# Fitting a nanobody to endoribonuclease L-PSP

The surface our binder covers is a patch of loops, short helical stretches and a little strand on endoribonuclease L-PSP from Coriobacteriia. It offers charged side chains, exposed backbone and some nonpolar surface.

Target sequence: MKYSINAALAPEALGPYSQGTTAGRLVFAAGQVAVREDDPSRLVDGGITEQTERVIQIVSVLLAEAGCTLADVAQTTVYLADLDDLDAMNEVYGRHFVTPAPARSVVEVARLPLGALVEMDCVACR

Starting nanobody: QVQLQESGGGLVQPGGSLRLSCAASGFTSNIVEMRWYRQAPGEEREFVAFIKIRKGKINYADSVKGRFTISRDNGKNTLYLQMNSLKPEDTAVYFCVARIRGLPSSWGQGTQVTVSS

Computed backbone of the complex, before any changes:
Amino acid sequence: MKYSINAALAPEALGPYSQGTTAGRLVFAAGQVAVREDDPSRLVDGGITEQTERVIQIVSVLLAEAGCTLADVAQTTVYLADLDDLDAMNEVYGRHFVTPAPARSVVEVARLPLGALVEMDCVACR
Amino acid sequence: QVQLQESGGGLVQPGGSLRLSCAASGFTSNIVEMRWYRQAPGEEREFVAFIKIRKGKINYADSVKGRFTISRDNGKNTLYLQMNSLKPEDTAVYFCVARIRGLPSSWGQGTQVTVSS
């Protein structure tokens, strides 16, 4: 059975998708950009460091709704507006995703929503 | 090994303008992003603006958007911050920062901007 995640403390899904879903033991978090808590139409101030921190915070909120933590994440996909941000993104990411780290893809994309520098989705296992 | 030197700070009346410069030297080819930060006494450093080197993306903190303009020269070794419509709240030490591929970021010494009413 597939169920939607509806976390009050995470950004509302503004479109034909869920914030996340569960299917048996698997938990899927929709891709997140670094929107402000007080105004989800805007990004947090700062660059890749600040945006990566905020994205991971949002993902943590979504996972908690399904009873998971970042330690339960099996796979991430990271979308960067500029691969020159890889090292700085990794510095933040490595503080949050400790050993054993999730499987990961990182790709450069032409654009992200709201002009974001980073977007991330993940799959966790509960 | 990138060295950064800021200049252009000073005293200005509210509503006035200043142009800050940051000259980068050393192994500048590995710079991937240049930023301006500011710090008022007793406060944490605050993001002001960045410019990405390869793709040219620019972004500003909300508090300065529409008033400040970040730019680089044709040689791409000098970063600028044009500050217009200055307010007393803009009083701070302004730092130039270079993020460098594979190395810790480099910081300038800072230049004082004072906006007195």

Every structure and effect here comes from computing and comparing models of the complex, and none is measured. Each step makes substitutions in the running best nanobody, whose binding loops are CDR1, CDR2 and CDR3. The starting design has no reliable placement on the target.

## Step 1

If arginine 54 to tyrosine (CDR2) and glycine 102 to asparagine (CDR3) were the only differences from the start, would binding remain the same?

Result: No, it is predicted to decrease. Neither design docks convincingly, so contacts cannot tell us why. We keep the start.

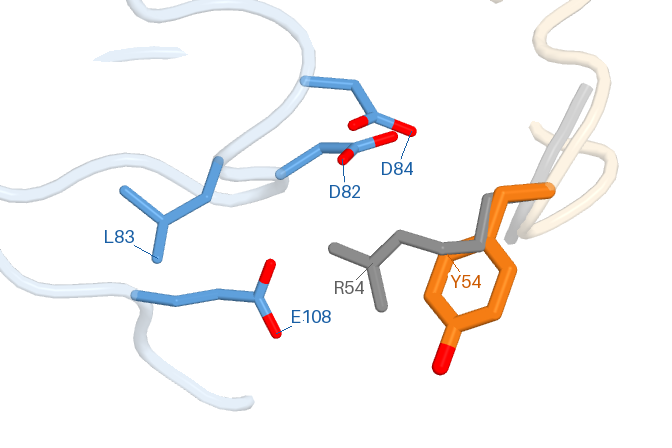
Arginine 54 to tyrosine, with the old side chain gray, the new one orange, and target Asp82, Leu83, Asp84 and Glu108 blue. Only one of the repeated predictions is pictured each time, with dashes for its possible hydrogen bonds; the text follows the consensus of the predictions, so the two can differ.

## Step 2

Weaker or stronger: the binder with arginine 54 to alanine?

Result: Weaker, the model predicts. This CDR2 side chain loses its charge and reach, but there is still no dependable complex to inspect. The start remains the running best.

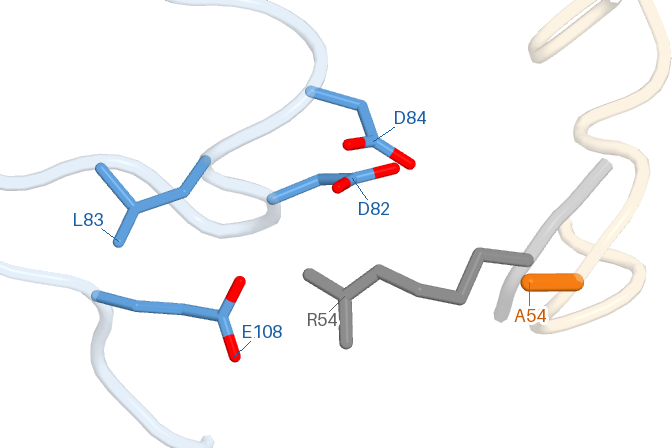
Arginine 54 to alanine, with target Asp82, Asp84 and Glu108.

## Step 3

Would you keep or drop the variant with lysine 57 to methionine in CDR2?

Result: Keep it; predicted binding improves greatly. The nanobody now takes up a well-defined position, with Met57 against target Ala81 and Leu117. A flexible, uncharged side chain plausibly suits these nonpolar neighbours better than lysine does. This becomes the running best.

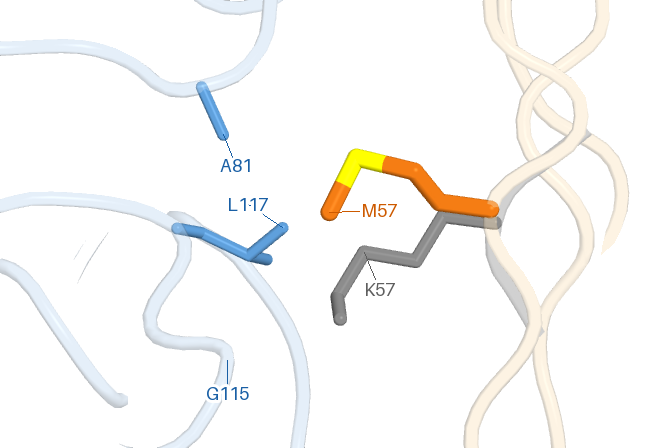
Lysine 57 to methionine, with target Ala81, Gly115 and Leu117.

## Step 4

Does arginine 101 to histidine in CDR3 improve binding, or is it a liability?

Result: It is a predicted liability. Arg101 forms a salt bridge with target Asp84, whereas the shorter, mostly neutral histidine only grazes target Asp87. Losing hold of Asp84 is the likely cost, and arginine stays.

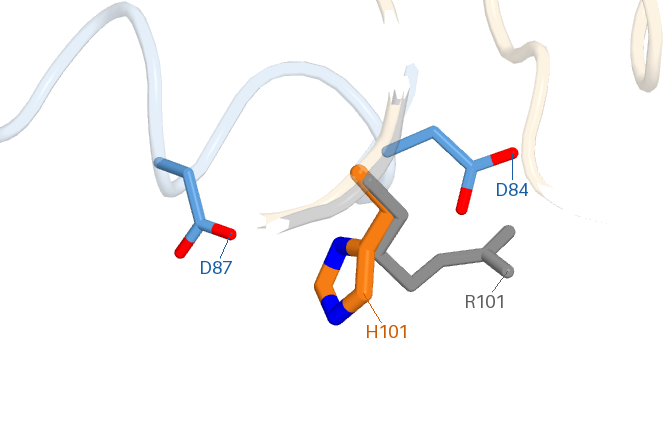
Arginine 101 to histidine, with target Asp84 and Asp87.

## Step 5

Can you tell whether lysine 55 to glutamate in CDR2 affects binding?

Result: It seems to: modelled binding weakens sharply. Lys55 hydrogen-bonds to the target's Ala81 backbone, rests against its Asp82 and forms a salt bridge with its Glu108. Glutamate probably repels those acids, and the variant has no settled placement. We retain lysine.

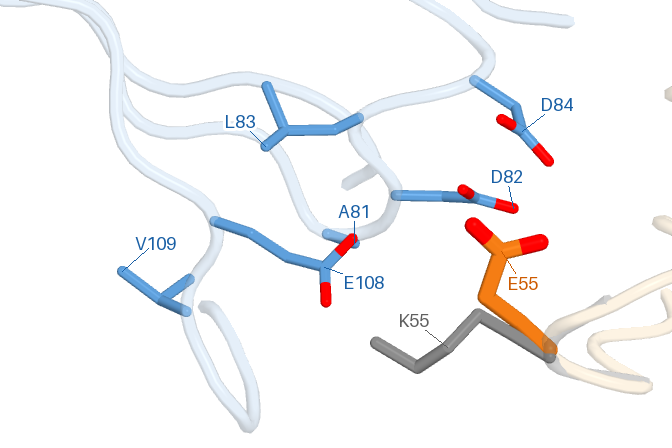
Lysine 55 to glutamate, overlaid on the earlier pose, with target Ala81, Asp82 and Glu108.

## Step 6

With isoleucine 100 to leucine in CDR3 as the only difference, would binding remain the same?

Result: Yes, it is expected to stay about level. Neither side chain touches the target consistently, which fits the lack of effect. The running best stands.

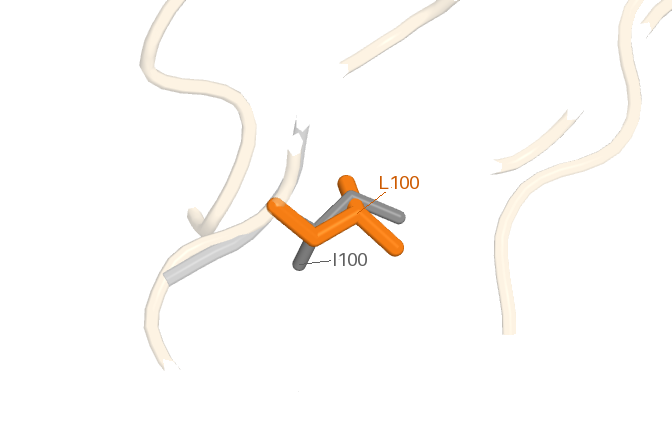
Isoleucine 100 to leucine, with no target residue close enough to draw.

## Step 7

Is the binder weaker or stronger with glutamate 33 to glutamine in CDR1?

Result: Far weaker, by prediction. Glu33 lies near target Asp85, so removing its negative charge might be expected to ease repulsion. Yet the variant cannot be placed reliably. The contacts do not explain this, and glutamate stays.

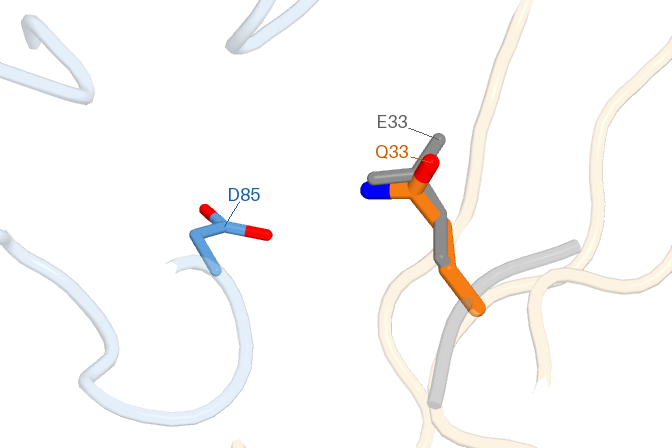
Glutamate 33 to glutamine, with target Asp85.

## Step 8

Would you keep or drop phenylalanine 50 to leucine (CDR2) together with arginine 99 to glutamate (CDR3)?

Result: Drop them; computed binding suffers badly. Phe50 lies against target Gly47 and Leu117. Arg99 forms a salt bridge with target Asp85, touches target Ala88 and hydrogen-bonds to the target's Asp84 backbone. The variant no longer docks convincingly. Repulsion from the new glutamate is plausible, but we cannot separate the two substitutions.

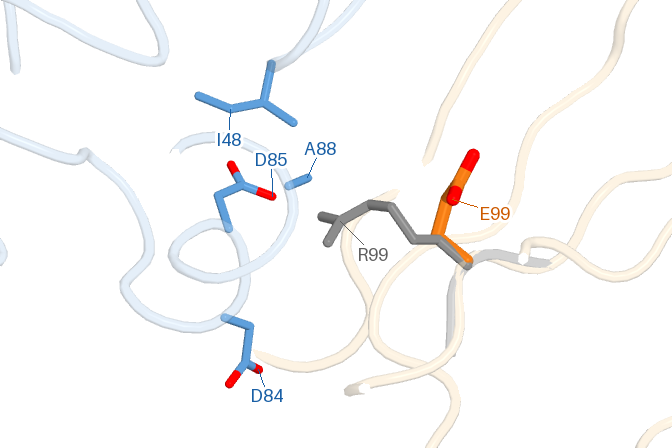
Arginine 99 to glutamate, overlaid on the earlier pose, with target Asp84, Asp85 and Ala88.

## Step 9

Do phenylalanine 50 to serine and arginine 99 to asparagine improve binding, or are they a liability?

Result: They are a large predicted liability. Small polar groups replace both the ring on target Gly47 and the charge paired with target Asp85, and the placement becomes uncertain. Either loss could be responsible. Neither substitution goes forward.

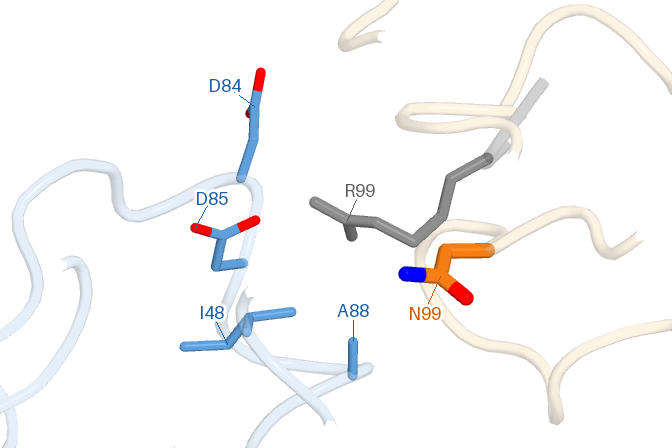
Arginine 99 to asparagine, with target Asp84, Asp85 and Ala88.

## Step 10

Do lysine 52 to histidine (CDR2) and leucine 103 to serine (CDR3) affect binding?

Result: They seem to: predicted binding improves greatly. His52 replaces lysine's salt bridge to target Asp85 with a hydrogen bond, still touches target Leu117 and adds contact with target Asp82. Position 103 makes no lasting contact before or after.

Elsewhere, binder Arg35 gains a salt bridge to target Glu50, while binder Arg54 and Lys55 settle against target Asp82 and Ala81, respectively. Arg54 gives up its salt bridge to target Asp84, binder Phe47 leaves target Gly46, and binder Phe50 leaves target Leu117. The histidine ring may fit more snugly, but the credit belongs to the pair. Both join the running best.

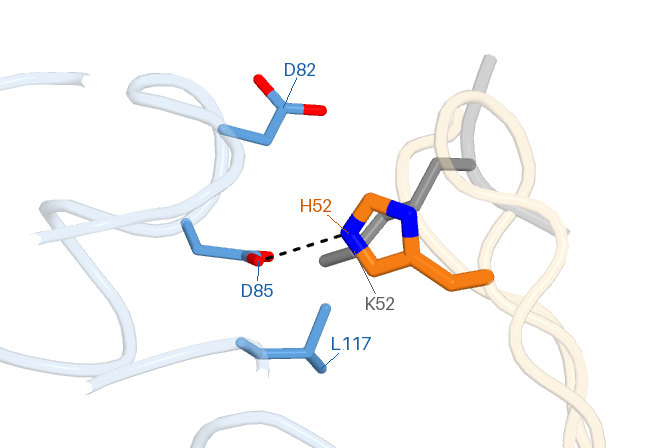
Lysine 52 to histidine, with target Asp82, Asp85 and Leu117.

## Step 11

If isoleucine 53 to valine were the only difference, would binding remain the same?

Result: Yes, roughly, in the prediction. Although its CDR2 neighbours engage the target, position 53 makes no regular contact with either side chain. Isoleucine stays.

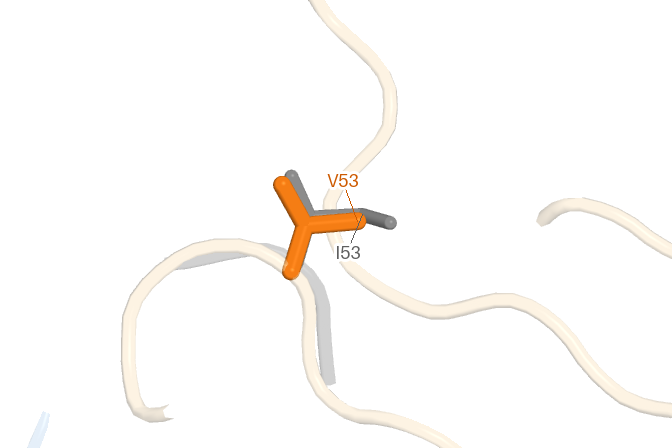
Isoleucine 53 to valine, with no target residue near enough to show.

## Step 12

Weaker or stronger: the binder with arginine 101 to asparagine?

Result: Neither; modelled binding hardly shifts. Asparagine stays against target Asp84 and trades the salt bridge for a hydrogen bond. Alongside step 4, this suggests that touching that aspartate matters more than carrying a charge. The running best is unchanged.

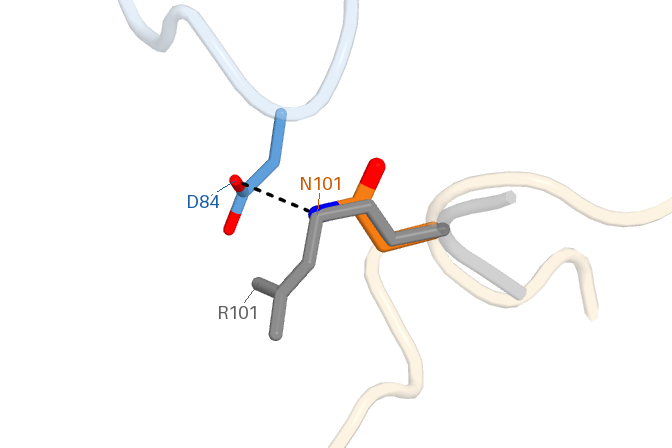
Arginine 101 to asparagine, with target Asp84.

## Step 13

Would you keep or drop phenylalanine 50 to tyrosine with lysine 55 to tyrosine?

Result: Drop them; predicted binding suffers greatly. Tyr50 keeps contact with target Gly47 but loses Gly46. Tyr55 touches only target Ala81, giving up lysine's contacts with target Asp82 and Leu117 and its hydrogen bond to the target's Ala110 backbone. The bulkier side chains may fit poorly, though neither is tested alone.

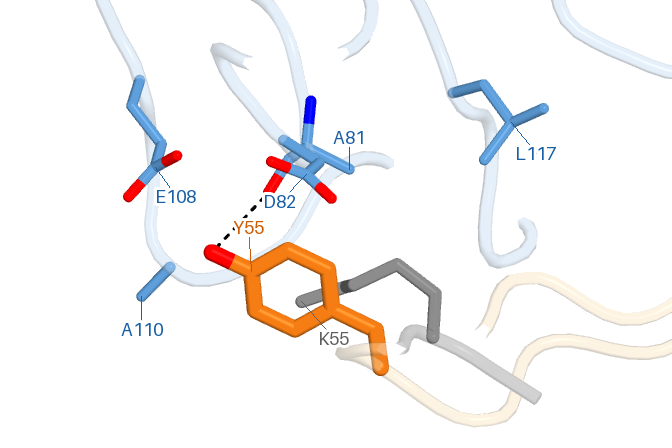
Lysine 55 to tyrosine, with target Ala81, Asp82, Ala110 and Leu117.

## Step 14

Do phenylalanine 50 to leucine and arginine 101 to lysine improve binding, or are they a liability?

Result: They are a liability in the model. Leu50 touches target Gly46 but loses Gly47, while Lys101 preserves the salt bridge to target Asp84. Binder Phe47 gains contact with target Gly46, binder Asn59 hydrogen-bonds to the target's Val44 backbone, and binder Glu33 is no longer close to target Asp85. Losing the flat ring may outweigh these changes, but the pairing leaves that uncertain. We keep neither.

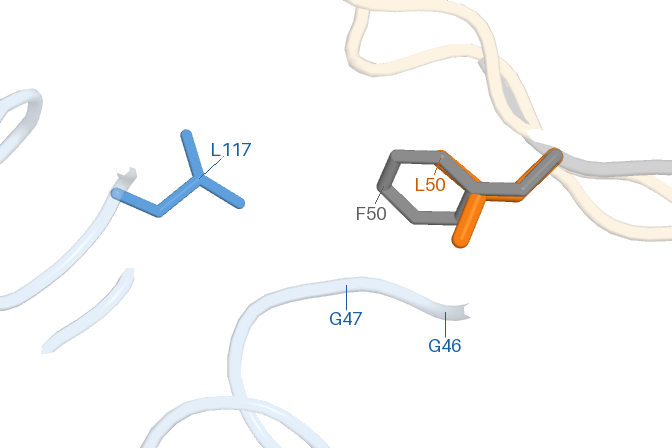
Phenylalanine 50 to leucine, with target Gly46, Gly47 and Leu117.

## Step 15

Can you tell whether arginine 54 to lysine and asparagine 59 to lysine, both in CDR2, affect binding?

Result: They seem to: computed binding weakens sharply. Lys54 keeps the salt bridge to target Asp82 but loses arginine's bridge to target Glu108 and its hydrogen bond to the target's Ala81 backbone. Asn59 rests on target Asp45 and hydrogen-bonds to the adjacent Gly46 backbone, whereas Lys59 merely brushes that loop. Either loss may matter, despite a new contact between binder Met57 and target Ala116. We discard both.

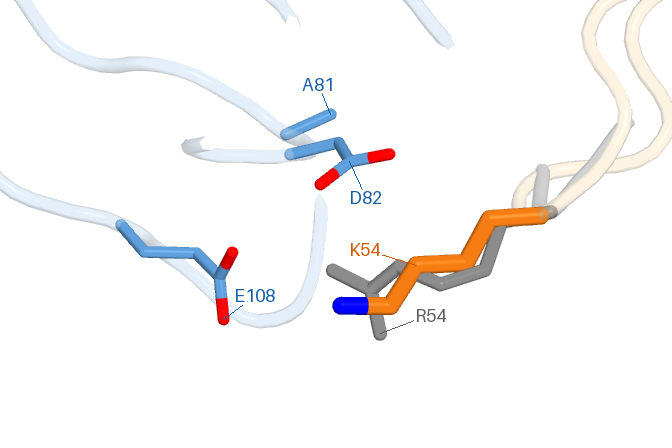
Arginine 54 to lysine, with target Ala81, Asp82 and Glu108.

## Step 16

If arginine 35 to lysine (CDR1) and arginine 99 to histidine (CDR3) were the only differences, would binding remain the same?

Result: No, it is predicted to decrease. Lys35 retains the salt bridge to target Glu50, and both new residues hydrogen-bond to target Thr49. Binder Glu33 and Tyr37 gain hydrogen bonds to the target's Ile48 backbone and Glu50, respectively. However, His99, still against target Ala88, lacks the bridge to target Asp85, and binder Lys55 loses its bond to target Ala110. The losses apparently dominate, and both arginines stay.

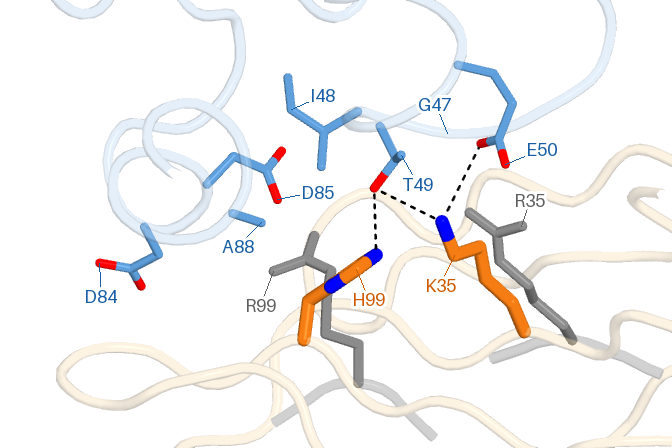
Arginine 99 to histidine and arginine 35 to lysine, with target Thr49, Glu50, Asp85 and Ala88.

## Step 17

Weaker or stronger: the binder with arginine 54 to phenylalanine?

Result: Much weaker, as modelled. A nonpolar ring cannot reproduce arginine's salt bridges to target Asp82 and Glu108 or its backbone hydrogen bond, which probably explains why no convincing complex forms. We retain arginine.

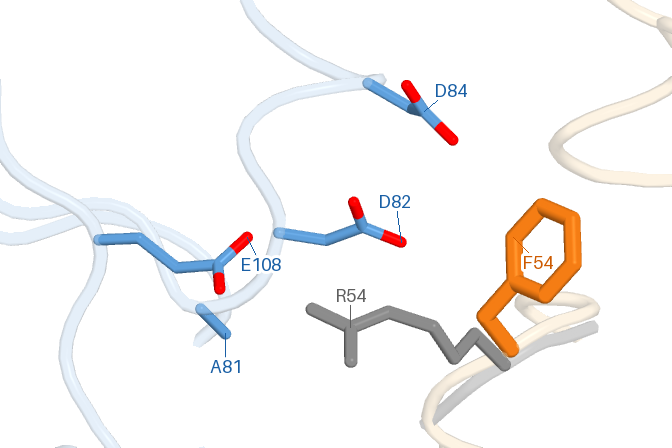
Arginine 54 to phenylalanine, with target Ala81, Asp82 and Glu108.

## Step 18

Would you keep or drop the arginine 99 to lysine variant?

Result: Drop it; predicted binding falls steeply. Lysine hydrogen-bonds to target Thr49 instead of engaging target Asp85 and Ala88, while binder Phe47 gains contact with target Gly46. The charge is unchanged, so arginine's reach and broad, flat tip seem to matter.

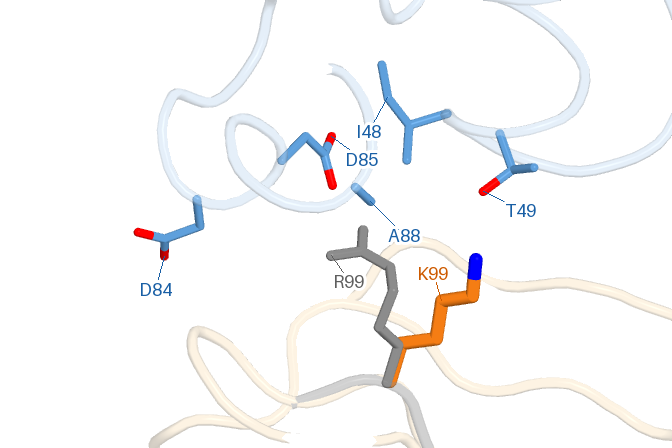
Arginine 99 to lysine, with target Thr49, Asp85 and Ala88.

## What does this target want?

The overall best carries lysine 57 to methionine, lysine 52 to histidine and leucine 103 to serine. It is predicted to bind far better than the start, with a confidently modelled interface.

Final sequence: QVQLQESGGGLVQPGGSLRLSCAASGFTSNIVEMRWYRQAPGEEREFVAFIHIRKGMINYADSVKGRFTISRDNGKNTLYLQMNSLKPEDTAVYFCVARIRGSPSSWGQGTQVTVSS

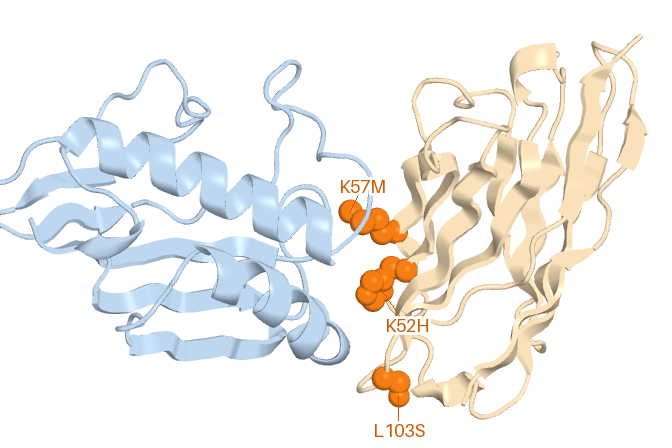
The final complex, with the target pale blue, the binder pale orange and the substituted side chains as orange spheres.

The predictions favor a binder that meets this acidic surface with well-placed positive groups: Arg54 at target Asp82 and Glu108, Arg99 at target Asp85, and Arg35 at target Glu50. In CDR2 they also favor Lys55 reaching the target's backbone, nonpolar Met57 on target Leu117 and, on evidence from paired substitutions, His52 at target Asp85 with Phe50 and Asn59 along the target's Gly46 loop.

Binder position 101 appears to need a polar side chain that reaches target Asp84, while positions 53 and 100 tolerate conservative swaps. The models argue against an acid at 55, a small or aromatic residue at 54, lysine at 99 and glutamine at 33, even though the last would remove an apparent charge clash.